Side-chain replacements in a minibinder against a SnoaL-like protein

The starting design was a 91-residue minibinder that laid one strand and one helix against its target, a SnoaL-like domain-containing protein from Gammaproteobacteria. All structures and effects on binding described here were computed, not measured, and may be mistaken.

Target sequence: MRVITLCFTMLLSCAVTANQYVFETWVENMTQCALKFDAEPNIHWDGKSELPISFQQVQAIFSSWAESNLVAGEAAHVTSYELASVAADGLAMNHWVFKIKYVVFENNVPSASFNRKVALNLSGQIIEADCGI

Starting design: QKRRFRIELEFRPGDDDNEVEVVIYVAEEDDDDDDDDDDDNGVYVSFVHRFYAPPDMDPEQMGELFQDAFDAFRKFRRAYEERRERRRRRQ

Predicted starting complex, target first:
Amino acid sequence: MRVITLCFTMLLSCAVTANQYVFETWVENMTQCALKFDAEPNIHWDGKSELPISFQQVQAIFSSWAESNLVAGEAAHVTSYELASVAADGLAMNHWVFKIKYVVFENNVPSASFNRKVALNLSGQIIEADCGI
Amino acid sequence: QKRRFRIELEFRPGDDDNEVEVVIYVAEEDDDDDDDDDDDNGVYVSFVHRFYAPPDMDPEQMGELFQDAFDAFRKFRRAYEERRERRRRRQ
């Protein structure tokens, strides 16, 4: 009985922590997917001044990530770049991210997969979608 | 307080195989305000810019397009905010 009580308390605590910093959710192939920050971003941009990261850098970072995360014969074709201000539980303020939607081609044939999505923060860090949460 | 907007660069099929439609969206979404009849609150500023480009536009060209669109948006937004501030000072 004491072991069960401790496990219940721990499970409740873990559930609350697991939702922290999530800024986007969606359903893909009947699976819940999310984007979340690992920690509150430390670059703060006012939405008016010059971007802290150039668009060429965004493209280069995505290309490098895609090359490492796709297998031979696959290529990513970007369908959308989006710069957006996002909010999440546990953050002290809104933060800006790039959201990148892309389709994977396999041997020059579009994959049957839906459009995939990643984000990139203003420090140049890729935020991968976590599906199955 | 929370201001939300997005700039999206989207690639769509063109009218034939030799072009791609590039669409630039700028949208400003609702902020978390207490709803009232103040016309200055909750104003949406958005525009759409569309043009056709070669289907093989390289990453550097795409970067220049995004940067140009972003710079244009900043100019419009700055001018809009300055005009709005002038109006408030008159009132």

The binder's first strand paired with a target strand, with binder F5, I7, L9 and F11 making backbone hydrogen bonds to target S85, L83, Y81 and T79, respectively. From the helix, binder F66 rested on target F55 and F98, and binder F70 on target W45, L51 and L83. Farther along, binder R74, R77 and E81 made polar contacts with the target loop around K48. Each trial made replacements in the parent sequence, meaning the best binder found up to then, and was compared with it.

Trial 1. L9M with R74P ranked about level with the parent sequence. Methionine kept the strand's backbone bond to target Y81, whereas proline gave up the arginine's hydrogen bond to the backbone of target K48 and its contact with target S49. New packing of binder M62 on target F55 and binder F66 on target L83 may have offset the losses. Neither replacement was kept.

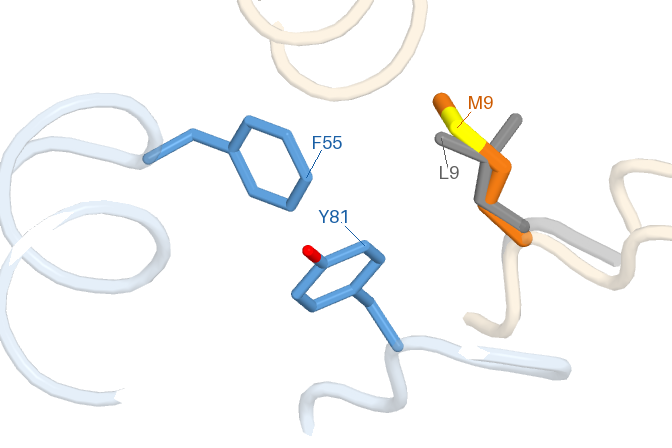
L9M is shown near target F55 and Y81, with the old side chain gray, the new one orange and target residues blue. In every panel, a dashed line is a polar contact in that particular model; only those that persist from model to model count as bonds in the text.

Trial 2. R4Q and F5Y left the modelled interaction essentially unchanged. Strand position 4 only grazed the target around S85 and N94, whether it held arginine or glutamine. Tyrosine at position 5 kept both the backbone bond to target S85 and the ring contact with target W96, so its hydroxyl apparently added little. The parent sequence stayed as it was.

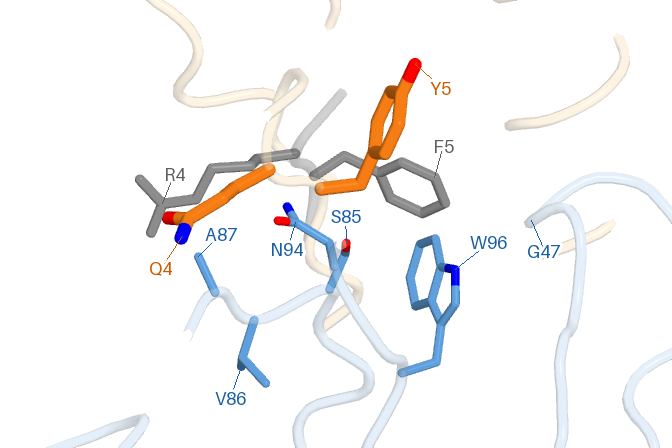
F5Y and R4Q appear with target G47, S85, V86, A87, N94 and W96.

Trial 3. With F5M and P59Y, the design ranked lower and was dropped. In the parent sequence, binder F5 lay against target W96, and the backbone of binder P59, early in the helix, bonded to target Q59. The variant could not be placed reliably on the target, so its contacts were unknown, and this trial alone could not separate the two replacements.

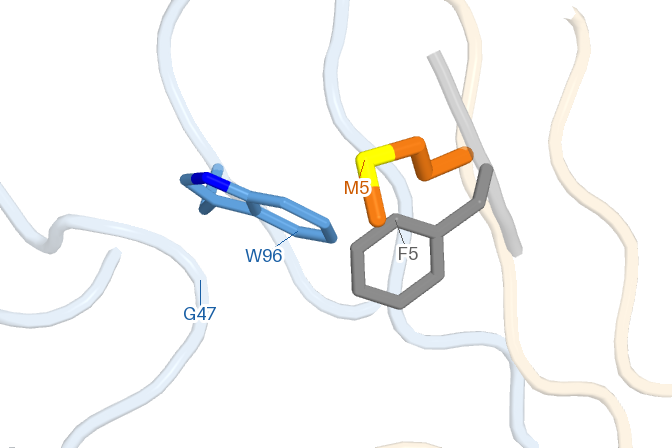
F5M is drawn beside target G47 and W96.

Trial 4. M62I and D71E, both in the helix, made no real difference to the ranking. Isoleucine settled against target F55, which methionine had only brushed, while position 71 had no lasting contact with either acidic side chain. The added hydrophobic contact brought no evident predicted benefit, and the pair was set aside.

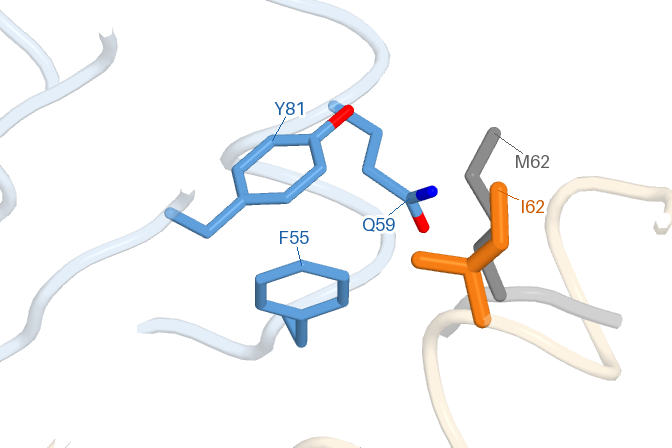
M62I is shown with target F55, Q59 and Y81.

Trial 5. F5W alone ranked about the same as the parent sequence and was not retained. Tryptophan preserved the backbone bond to target S85 and lay against target W96, as phenylalanine had. The site appeared to have room for a larger ring without rewarding it.

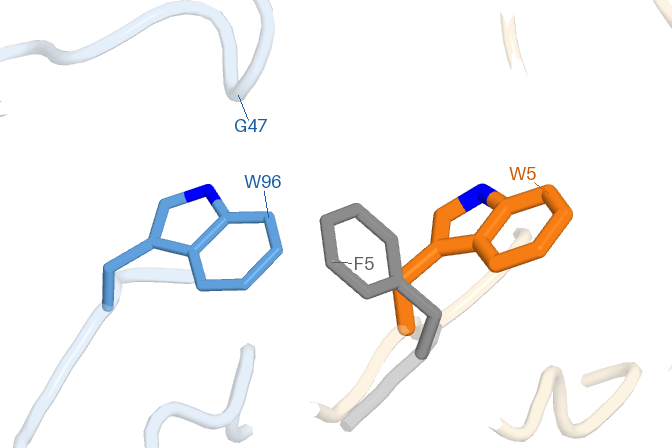
F5W appears next to target G47 and W96.

Trial 6. E8P and R74H weakened the modelled interaction, and both were discarded. Binder E8 had hydrogen-bonded to target S80, and binder R74 to the backbone of target K48, but the variant gave no trustworthy structure for comparison. Proline fits poorly in the middle of a strand and may have distorted the pairing, although a contribution from the histidine could not be excluded.

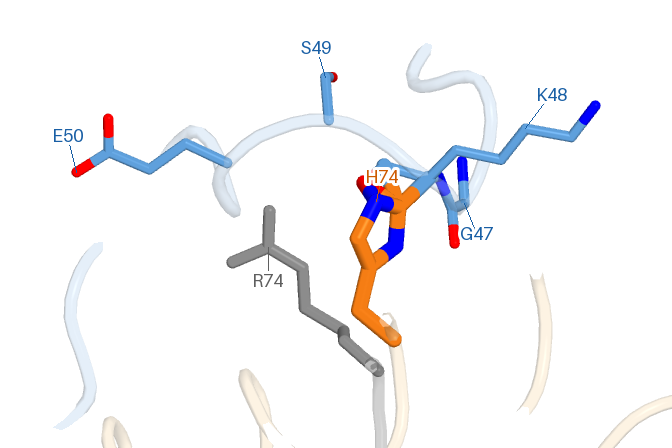
R74H is shown by target G47, K48, S49 and E50.

Trial 7. F5M by itself left the ranking about where it was. Methionine held the backbone bond to target S85 but lost the packing against target W96, which suggested that an aromatic ring was dispensable here. It also pointed to P59Y, alone or in combination, as the source of the decline in trial 3. The parent sequence kept its phenylalanine.

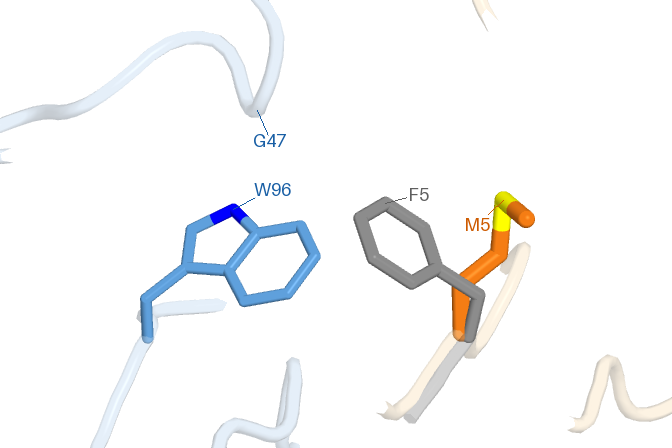
F5M is displayed with target G47 and W96.

Trial 8. After E8G and F66P, the modelled interaction was about as strong as before. Glycine lost the hydrogen bond to target S80 but also removed a negative charge close to target E82. Proline still touched target F55, though it no longer reached target F98. Elsewhere, binder Y25 gained a hydrogen bond to target E82, and binder F73 met target W45 and G47. These gains may have compensated for two residues that usually destabilize strands and helices. Neither was carried forward.

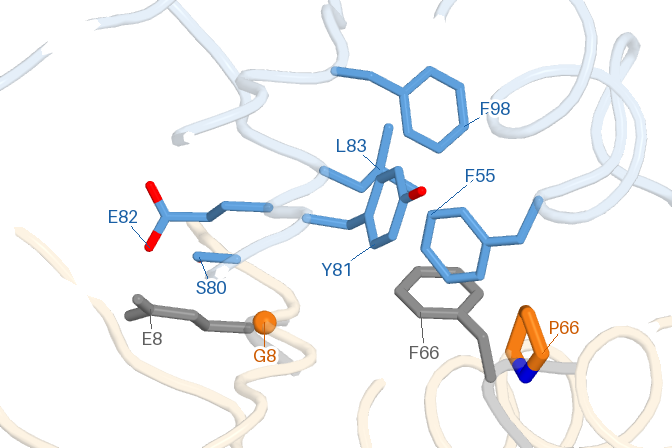
E8G and F66P are drawn among target F55, S80, Y81, E82, L83 and F98.

Trial 9. R74W together with E81D ranked neither clearly higher nor clearly lower. Tryptophan lay along target G47 and K48 and bonded to the backbone of G47 instead of that of K48. The shorter aspartate lost the salt bridge to target K48. Gains and losses at this loop may have cancelled out, and the parent sequence stood.

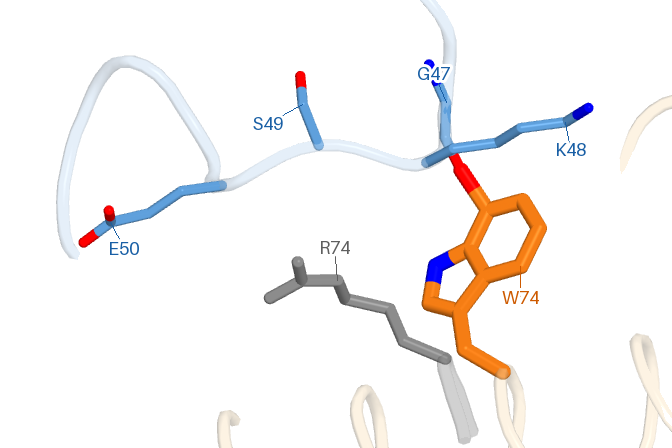
R74W appears alongside target G47, K48, S49 and E50.

Trial 10. E60A and R84V ranked higher, and both entered the parent sequence. The contacts offered little explanation: position 60 only skimmed target Q56 before and after, and position 84 had no persistent contact in either form. Binder F66 did gain packing on target L83, so removing two charged side chains may have subtly reseated the helix. Neither replacement could be credited separately.

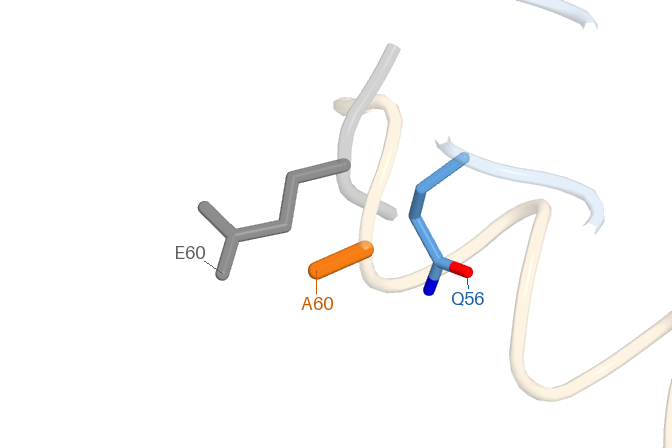
E60A is shown near target Q56.

Trial 11. F5Y and I7L produced no appreciable change in rank against the new parent sequence. Both strand positions kept their backbone bonds, position 5 to target S85 and position 7 to target L83. These conservative replacements left the pairing intact, and the combination was not adopted.

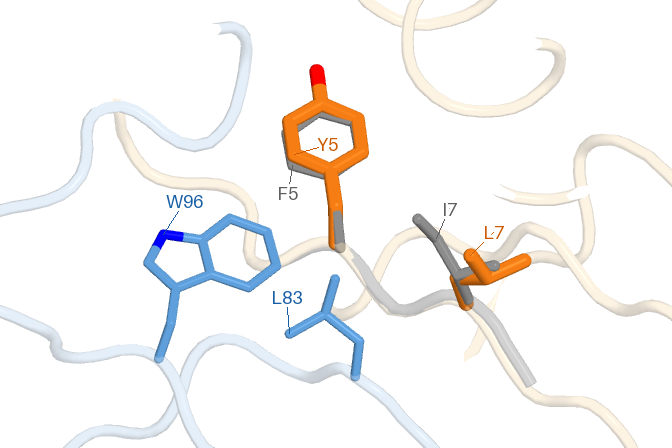
F5Y and I7L are drawn with target L83 and W96.

Trial 12. R6Q with F11Y ranked far lower and was rejected. In the parent sequence, binder R6 formed a salt bridge with target E82, while binder F11 nestled against target V78, T79 and Y81 at the end of the paired strand. No dependable placement emerged for the variant. A hydroxyl forced into the snug site of binder F11 was one plausible cause, but the effect of the glutamine was not tested separately.

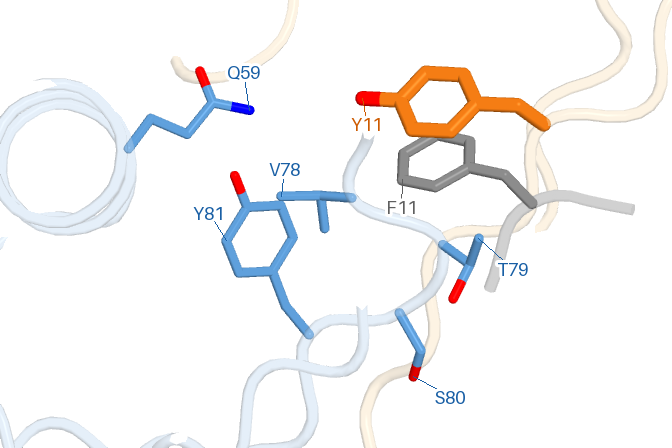
F11Y appears among target Q59, V78, T79, S80 and Y81.

Trial 13. I7V and R74E made the modelled interaction much weaker, and neither was kept. Binder I7 had paired with target L83 and binder R74 had bonded to the backbone of target K48, but the variant's position was too uncertain to read contacts from. Designs with proline or tryptophan at position 74 had held their rank, so losing arginine seemed an insufficient explanation. Glutamate may have been repelled by a target loop that includes D46 and E50, or the smaller valine may have supported the strand less well.

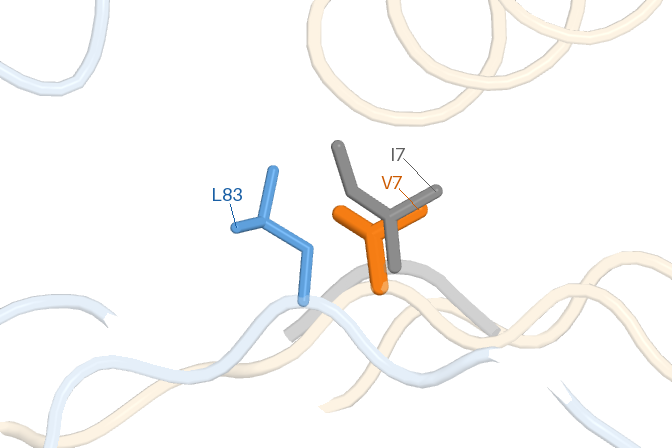
I7V is shown beside target L83.

Trial 14. With I7L alone, the modelled interaction grew stronger, and leucine joined the parent sequence. Its backbone bond to target L83 was unchanged, and the differences appeared in the helix. Binder F66 traded contact with target L83 for target L51, and binder R77 shifted its packing from target K48 to G47. Leucine's different branching may have altered how strand and helix fitted together. The same replacement had brought no gain alongside F5Y in trial 11, so its benefit seemed to depend on context.

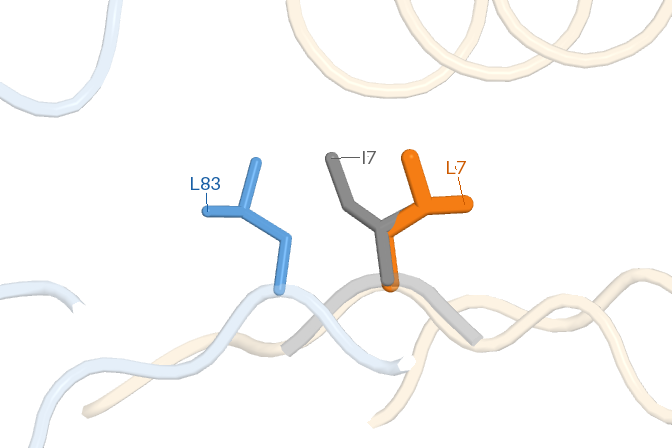
I7L is drawn next to target L83.

Trial 15. F5N and E10D sent the design far down the ranking and were abandoned. Both strand positions had made only glancing contact in the parent sequence, binder F5 around target S85 and W96 and binder E10 at target T79 and S80. Those contacts did not explain so large a fall, and the variant had no reliable bound structure. Asparagine and aspartate are both poor strand formers, so either or both may have unsettled the pairing strand.

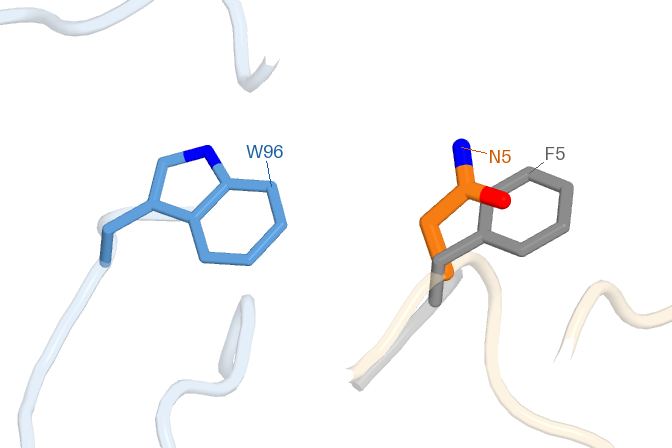
F5N appears with target W96.

Trial 16. R6S and R77V ranked far higher, and both passed into the parent sequence. On the strand, serine made a hydrogen bond to target E82 in place of arginine's salt bridge and packing. On the helix, valine gave up arginine's bond to the backbone of target G47 and rested against target K48, removing a positive charge near that lysine. Binder R3 also gained a backbone hydrogen bond to target N94, and binder F5 engaged target S85 and W96. Shorter side chains and less repulsion may have allowed a closer fit, though each replacement's share remained unknown.

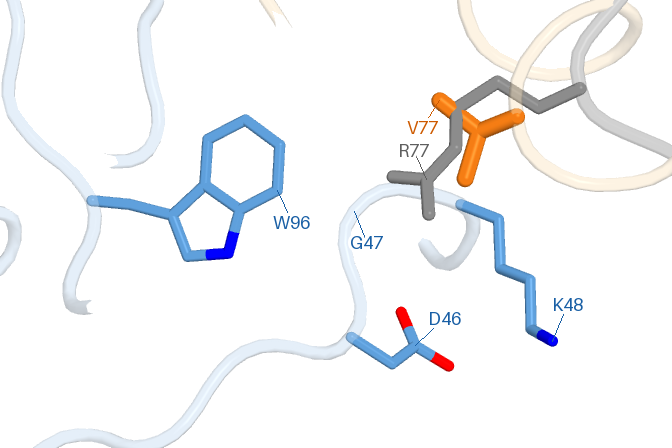
R77V is shown with target D46, G47, K48 and W96.

Trial 17. R3F and P55K left the modelled interaction much as it was and were not taken up. Position 3 bonded to target N94 through its backbone, which phenylalanine did just as arginine had. Position 55, in a binder loop, made no sustained contact with the target as proline or as lysine.

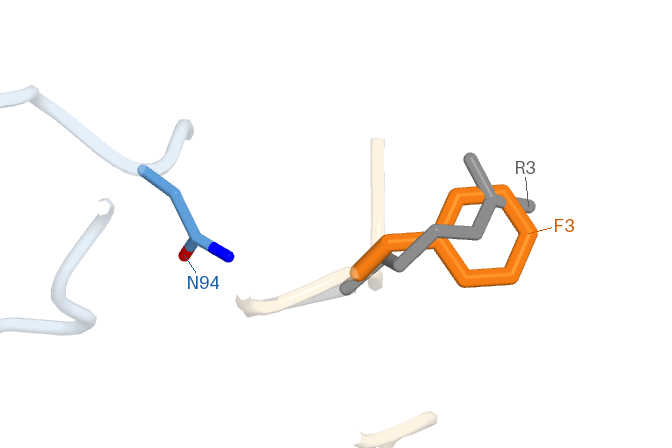
R3F is drawn near target N94.

The best design overall came from trial 16. It carried R6S, I7L, E60A, R77V and R84V, ranked far higher than the starting design, and had a confidently predicted interface.

Final design: QKRRFSLELEFRPGDDDNEVEVVIYVAEEDDDDDDDDDDDNGVYVSFVHRFYAPPDMDPAQMGELFQDAFDAFRKFVRAYEERVERRRRRQ

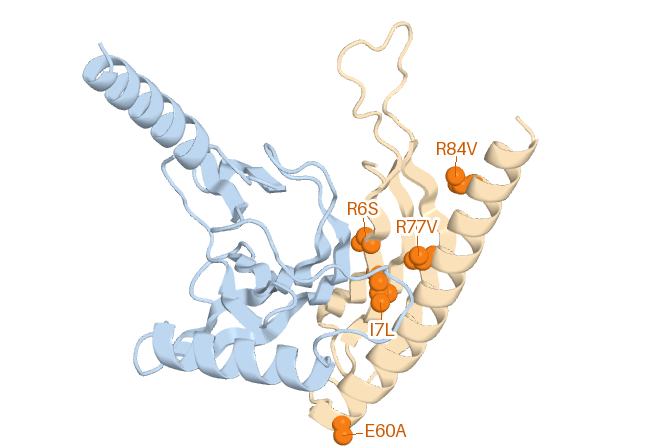
The whole final complex is shown with the target pale blue, the binder pale orange and the side chains that differ from the start as orange spheres.

For this target, the predictions favored a regular binder strand whose backbone paired with target T79, Y81, L83 and S85 through binder positions 11, 9, 7 and 5. Leucine was preferred at position 7, the only gain traced to a single replacement. Position 5, beside target W96, accepted aromatic side chains or methionine. The best design had a small hydrogen-bonding serine at position 6, facing target E82, and kept phenylalanine at position 11.

On the helix, the favored design covered target W45, L51, F55, Y81, L83, W96 and F98 with the hydrophobic binder residues M62, F66, F70 and F73, although positions 62 and 66 showed some latitude. It surrounded target K48 with a valine at position 77, hydrogen bonds to the lysine's backbone from binder R74 and R78, and a salt bridge from binder E81. Binder R74 also paired with target E50, and positions 60 and 84 were uncharged.

The predictions argued for caution with proline, asparagine or aspartate in the pairing strand, glutamine at position 6, valine at 7, tyrosine at 11 or 59, and glutamate or histidine at 74. Each of these warnings came from a double replacement, so none was established for a single residue.